# Interface Edits in a Minibinder Against a VOC Family Protein

The target was a VOC family protein from Pseudomonadota.

Target sequence: MLNKLSCTFHHIGIACRDLDAESVHWQALGYVIEEPEFEDPVQRVRGRFLVGPGPRLELLTPAGPGSPVEGVIKRRNKMYHQAFEAPDFMAAISALEAGGARLVSEPASAVAFDGRRIAFLLLPNANLIEIIESPGPTDKES

Starting minibinder: NLVDPSLPPEERMKILFKMVDPIADKLRAPGGQTAEERAANYDAFFAIQEDLQEAYRELVREAR

The two are predicted to dock like this:
């Protein structure tokens, strides 16, 4: 279904308390930090991307009270979501909901993606996924 | 245990999924939550997810 909507993998989300301490161990595997670091007061997270020999990583730490990342860390989870970029954002969400996924968050603009919308959905198998709106119709490289 | 553990895992999953809906509605409500309420709602969501993972593991093992 995601492949039929031309969705593509974007990142694995990793929860942590300390972005620098977490990064050290991924850098030892050959990852490098992709600038810039971001802070998002709406999502209440601070984070950075790492790129390297495996899938792109999004390291996330809580930024302010009420951050969703606190609940992940409390349960000792680290890799807690997988994200896909969707050319048709609302069609991807609608198709997932029709398949039984539950929309968890209101679609909202995300600083990490230059204001492109994101949404989180819980799959019927209890995995959490993120849908990211693809860049606009301009012929820009992402 | 958020749901009666004596229920079959498939039934527990159905109940747990329904419990997500009111929590997700609260998280989606515009301007309606303090930081404490939001933290409690996220904590409740991740607790449900944790119990779903347990029930799903049982379901897969039983289908083997």
């Amino acid at each position: 279904m995601l492949n039929k909507l031309s969705c593509t993998f974007h990142h694995i989300g990793i929860a942590c308390r300390d972005l620098d301490a977490e990064s050290v161990h991924w850098q030892a595997l050959g990852y490098v930090i992709e600038e810039p670091e971001f802070e998002d007061p709406v999502q209440r997270v601070r984070g950075r991307f790492l790129v390297g020999p495996g899938p792109r990583l999004e390291l996330l730490t809580p930024a302010g009270p009420g951050s969703p990342v606190e609940g992940v860390i409390k349960r000792r989870n680290k890799m807690y979501h997988q994200a896909f970029e969707a050319p048709d954002f609302m069609a991807a969400i609608s198709a997932l909901e029709a398949g039984g996924a539950r929309l968890v968050s209101e679609p909202a603009s995300a600083v990490a993606f230059d204001g492109r919308r994101i949404a989180f959905l819980l799959l019927p198998n209890a995995n959490l996924i993120e849908i990211i709106e693809s860049p606009g119709p301009t012929d820009k490289e992402s | 245990n958020l749901v009666d553990p004596s229920l079959p895992p498939e039934e527990r999953m159905k109940i747990l999924f329904k419990m997500v809906d009111p929590i997700a509605d609260k998280l989606r409500a515009p301007g309606g939550q303090t930081a404490e309420e939001r933290a409690a709602n996220y904590d409740a969501f991740f607790a449900i997810q944790e119990d779903l993972q347990e029930a799903y593991r049982e379901l897969v093992r039983e289908a083997r």

All structures and binding outcomes below came from computational prediction, and none was measured.

## The surface around target L122 and A126

The first mutant combined R28→H and Q49→Y. Binder R28, in helix 1, had hydrogen-bonded to the target backbone at L103, and Q49, in helix 2, had done so at A126. The substitutions reduced predicted affinity, and the starting design remained the baseline. The mutant could not be placed reliably on the target, so the cause was unclear.

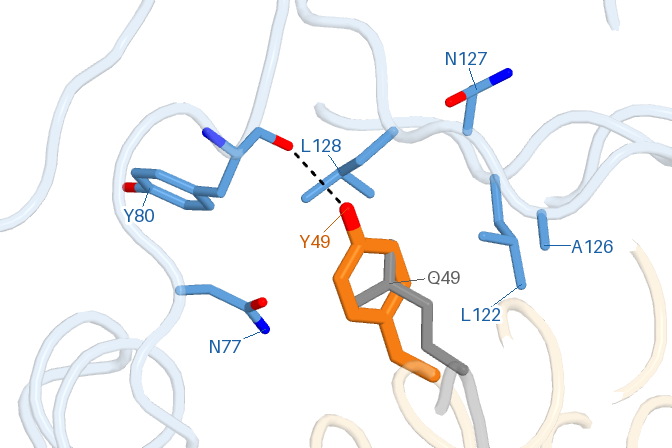
Q49→Y is shown with the old side chain in gray, the new one in orange, and target residues including Y80, L122 and A126 in blue. Only one of the repeated predictions is pictured each time, with dashes for its possible hydrogen bonds; some don't hold up in repeat predictions, and the text doesn't count them.

F17→V and F45→L shrank two binder aromatics, the first resting on target R102 and L122 to P124, the second on V104, L122 and L128. The effect on predicted binding was roughly neutral, and neither edit was kept. V17 retained only target R102, and L45 only V104. New contacts elsewhere, including binder V20 with target R102 and binder L52 with target A126, may have compensated.

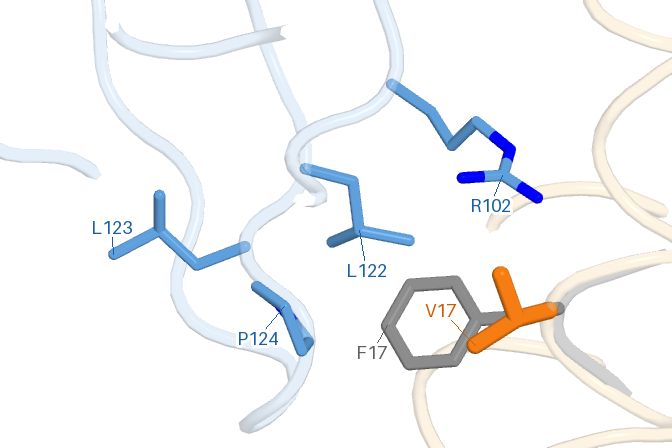
F17→V is shown beside target R102, L122, L123 and P124.

The next mutant paired D43→F with Q49→M. Binder D43 had formed salt bridges with target K74 and R75, while Q49 had lain against target L122 and A126. The prediction was for reduced binding. No dependable arrangement of the complex emerged, although neither new side chain could have reproduced the polar bonds of the old one.

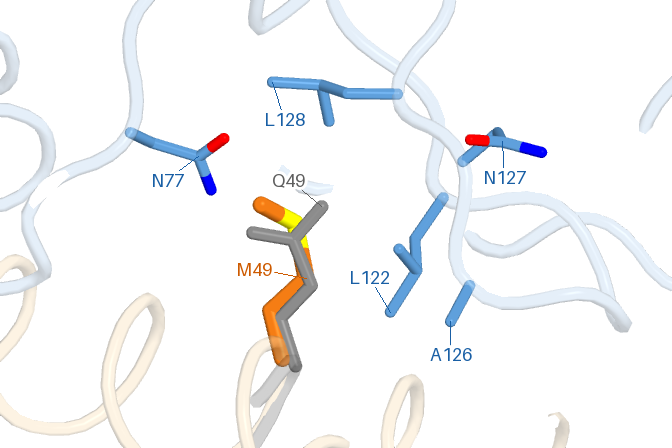
Q49→M is shown near target N77, L122, A126 and L128.

Q49→R changed only the binder glutamine that bonded to the backbone of target A126. The outcome for modelled engagement was an improvement, and this mutant became the baseline. R49 kept that bond and the contact with target L122, and added a hydrogen bond to the backbone of Y80. Arginine's length and multiple donors probably allowed it to bridge carbonyls on separate stretches of the target.

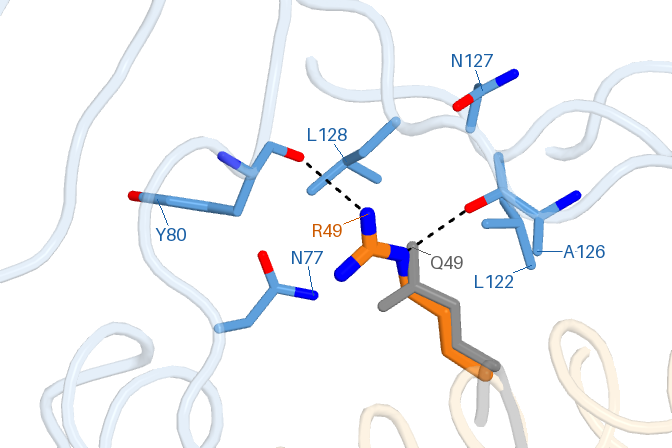
Q49→R is shown among target N77, Y80, L122, A126 and L128.

## Helix 2 and the target helix around R75

N41→E placed an acid at a binder position with no persistent target contact. This variant's predicted binding was weaker than that of the baseline. E41 likewise found no steady partner, and binder R28 no longer packed against target L103. The contacts offered no clear explanation.

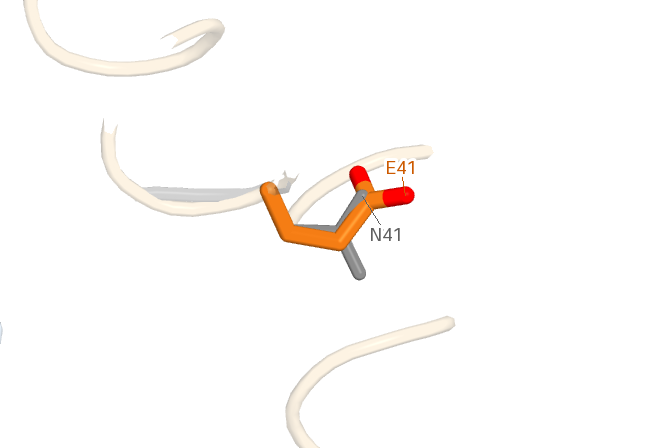
N41→E is shown with no target residue close enough to be drawn.

Y42→F and D43→Q altered adjacent binder residues, the tyrosine lying on target P68 and the aspartate pairing with K74 and R75. Together they left the binder's computed hold looser. F42 still met target P68 and also touched S67, but Q43 only grazed the target helix. Loss of the salt bridges was the likelier cause, although the edits were not separated.

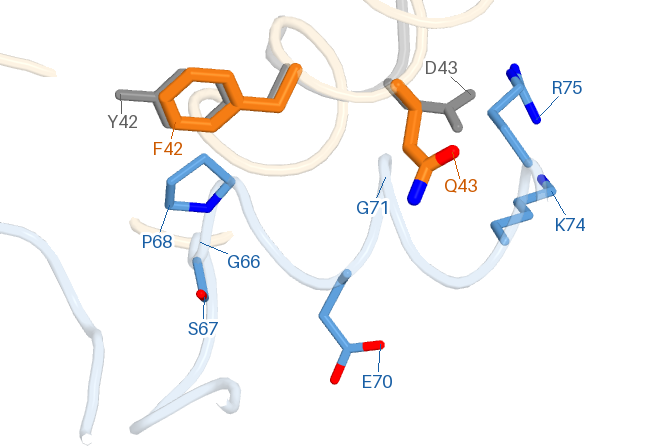
D43→Q and Y42→F are shown against target S67, P68, G71, K74 and R75.

## The strand around target V104

F45→I replaced the binder ring that covered target V104, L122 and L128, while A47→Y enlarged a residue that scarcely reached target R75. The substitutions greatly reduced predicted affinity. I45 touched only V104, Y47 leaned on R75, and binder R28 lost its hydrogen bond to target L103. Leucine at position 45 had shed the same contacts in a roughly neutral mutant, so lost packing alone seemed an insufficient reason. Isoleucine's β-branching within a helix, or the bulk of Y47, may have contributed.

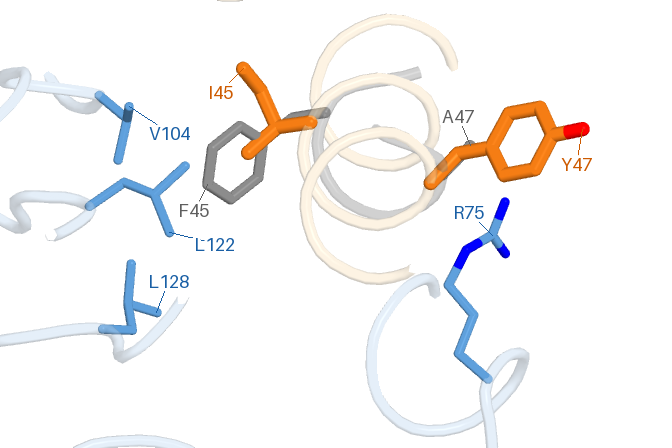
F45→I and A47→Y are shown with target R75, V104, L122 and L128.

L27→F enlarged a helix 1 residue that had only brushed target V104. The effect on computed binding was negative. F27 made no more than glancing contact with target V104 and E106, and its binder neighbour R28 lost contact with target S105. The ring apparently added bulk without finding a surface to cover.

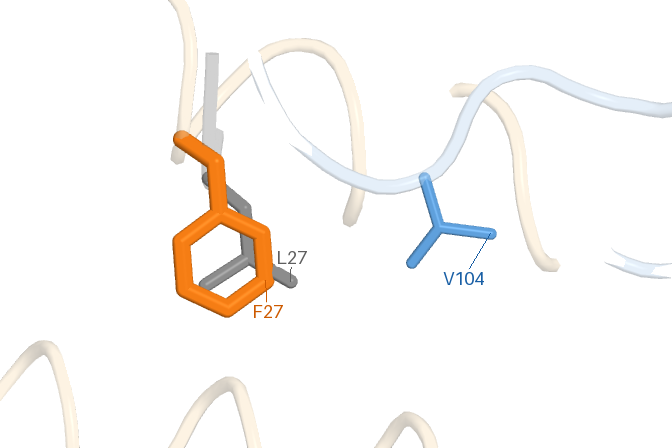
L27→F is shown beside target V104.

## The margins at target G100 and R44

F17→Y and A35→D were made together. Binder F17 had lain across target G100 to R102 and L122 to P124, and binder A35 had touched target P65. The prediction was for enhanced binding, and both edits entered the baseline. Y17 preserved most of the ring's packing and hydrogen-bonded to the target backbone at G100 and L122, while D35 stayed on P65 and formed a salt bridge with target R44. Either addition could have accounted for the gain.

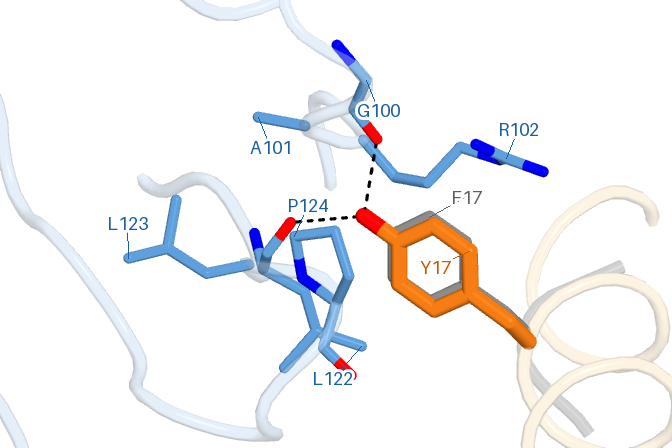
F17→Y is shown between target G100 to R102 and L122 to P124.

## The region of target N77, Y80 and A126

R49→V shortened the binder arginine that bonded to the target backbone at Y80 and A126 and lay along L122 and L128. The variant's predicted binding was weaker than the baseline's. V49 retained only target L122, and the loss probably reflected its lack of both reach and side-chain donors.

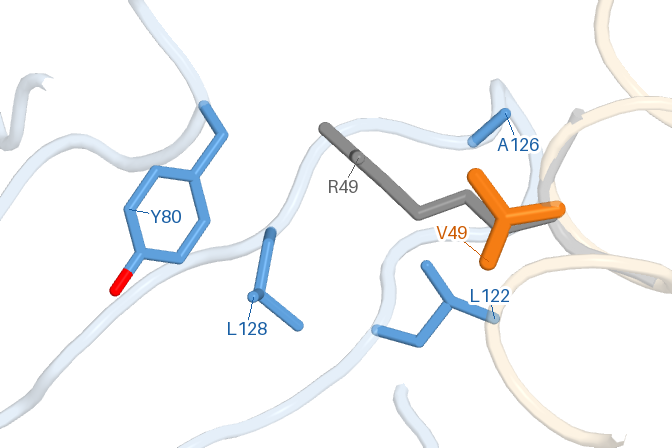
R49→V is shown with target Y80, L122, A126 and L128.

R49→F exchanged the same bridging arginine for an aromatic ring. It left the modelled hold on the target far looser. F49 still packed against target L122 and L128 but made neither hydrogen bond, and binder Y17 switched its backbone partners to target L123, P124 and A126. Hydrophobic contact seemed unable to replace the polar bridge, and the rigid ring may also have shifted the binder.

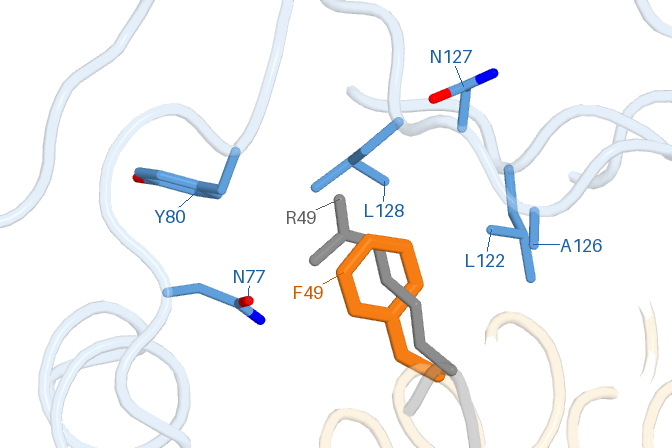
R49→F is shown among target N77, Y80, L122, A126 and L128.

A47→G and Q53→K changed two helix 2 residues, the alanine just reaching target R75 and the glutamine resting on A126. The outcome for predicted engagement was an improvement, and both edits were carried forward. K53 stayed on A126 and hydrogen-bonded to target N77. Binder E50 also bonded to N77, giving up its salt bridge with R75, while G47 remained marginal. The new bonds were a plausible source of the gain, but a contribution from glycine could not be excluded.

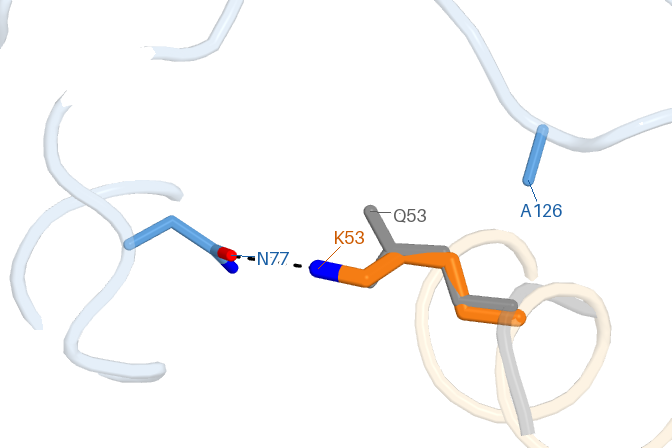
Q53→K is shown beside target N77 and A126.

Y17→F and R49→Q restored two starting residues. In the baseline, Y17 had bonded to the target backbone at G100, R102 and L122, and R49 at Y80 and A126. The substitutions sharply reduced predicted affinity. Of those bonds only the one to A126 survived, and binder K53 lost its bond to target N77. Much of the packing remained, which suggested that the hydrogen bonds mattered, though each edit's share was unresolved.

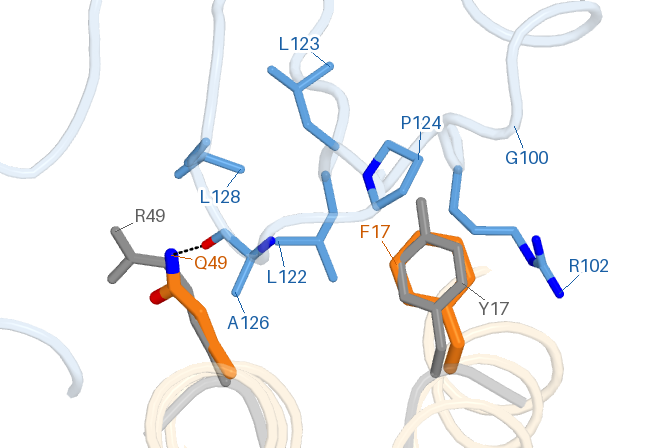
Y17→F and R49→Q are shown with target G100, R102, L122, P124 and A126.

## The face from target P68 to R75

Y42→V and D43→W replaced the binder tyrosine on target P68 and the aspartate paired with K74 and R75. The effect on modelled binding was strongly negative. The valine still touched P68, and W43 lay against both basic residues, keeping the backbone hydrogen bond to R75 but neither salt bridge. Binder F46 also lost its contacts with R75. Bulk was probably a poor substitute for charge, although the valine may have added to the loss.

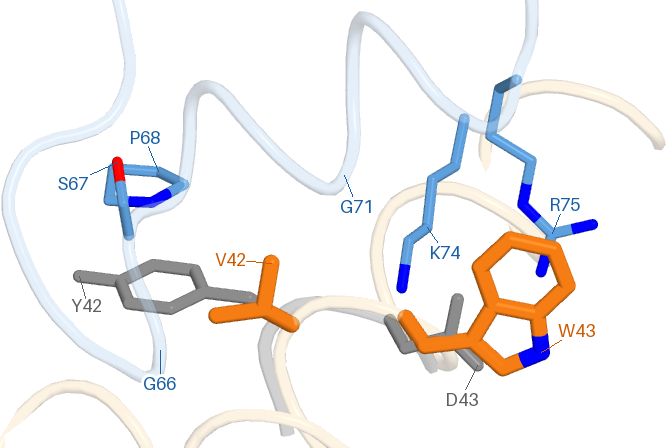
D43→W and Y42→V are shown against target P68, G71, K74 and R75.

D43→V removed the same partner of target K74 and R75, this time as a single edit. Its predicted binding was far weaker than that of the baseline. V43 hardly reached either residue, and binder F46 again parted from R75. This isolated the importance of the aspartate, which probably both complemented the basic patch and helped to seat F46.

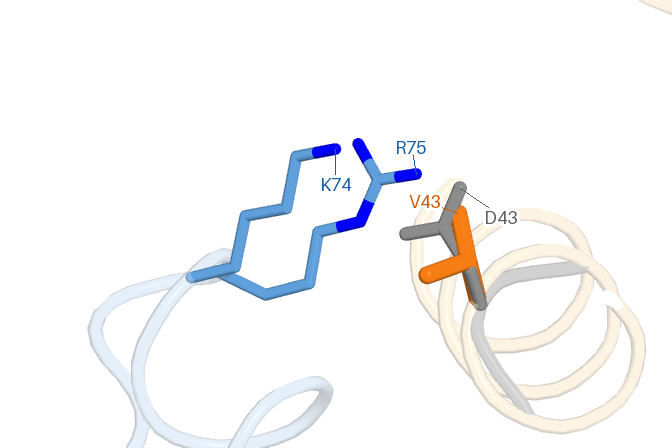
D43→V is shown beside target K74 and R75.

R38→E was combined with F46→S. Binder R38 had bonded to the backbone of target V42 while lying against the like-charged R44, and binder F46 had covered target P68, G71, V72 and R75. The prediction was for greatly reduced binding. E38 gained a salt bridge with R44 but lost the backbone bond, and S46 touched only G71 and R75. The new charge pair apparently could not offset the loss of the ring, the backbone bond, or both.

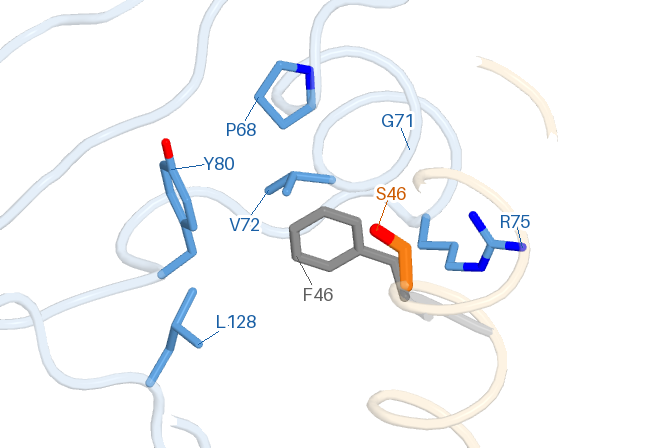
F46→S is shown with target P68, G71, V72, R75, Y80 and L128.

## The loop between the binder helices

G31→K added a basic side chain at a binder loop position with no lasting target contact. It left the predicted hold tighter, and the edit was retained. K31 had no steady partner either, although binder L27 now packed against target V104. An altered loop conformation was possible, but the contacts did not establish a reason.

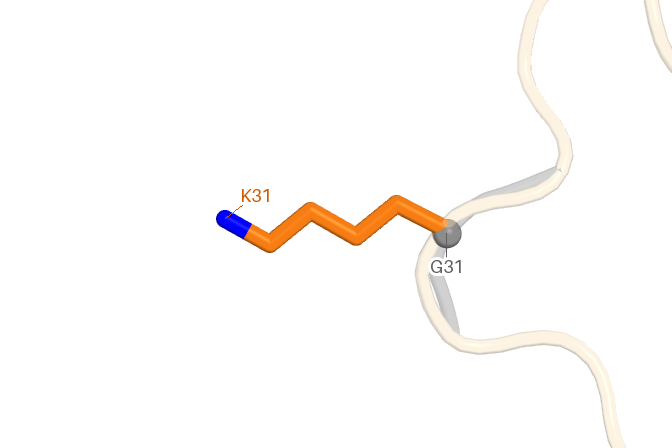
G31→K is shown with no target residue near enough to be drawn.

## The interface as a whole

The best design carried F17→Y, G31→K, A35→D, A47→G, Q49→R and Q53→K, and was predicted to bind far better than the starting design, with a confidently modelled interface.

Final minibinder: NLVDPSLPPEERMKILYKMVDPIADKLRAPKGQTDEERAANYDAFFGIREDLKEAYRELVREAR

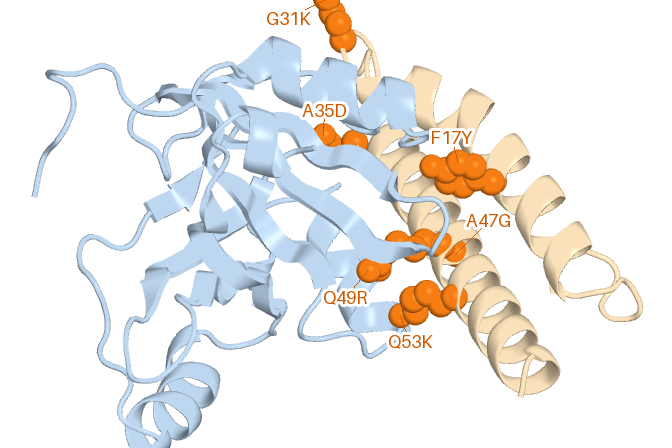
The whole complex is shown with the target in pale blue, the binder in pale orange, and side chains that differ from the start as orange spheres.

The predictions favored a binder that combined hydrophobic packing with well-placed polar groups. Single edits gave the clearest support to aspartate at binder position 43, facing target K74 and R75, and to arginine at 49, bridging the target backbone at Y80 and A126. Paired edits suggested tyrosine at 17 for the backbone around target G100 and L122, an acid at 35 for target R44, lysine at 53 for target N77, and a large nonpolar ring at 46 against the target helix. Lysine at 31 was also favored, for reasons that remained unclear.

The predictions disfavored uncharged replacements for binder D43 and hydrophobic replacements for R49, even where packing survived, as well as phenylalanine at 27 and glutamate at 41. Smaller side chains at 17 and 45 were tolerated together in the starting design, but isoleucine at 45 with tyrosine at 47 was costly, as was glutamate at 38 with serine at 46. Overall, the models favored matching the target's basic patches and bonding to its exposed backbone over adding bulk.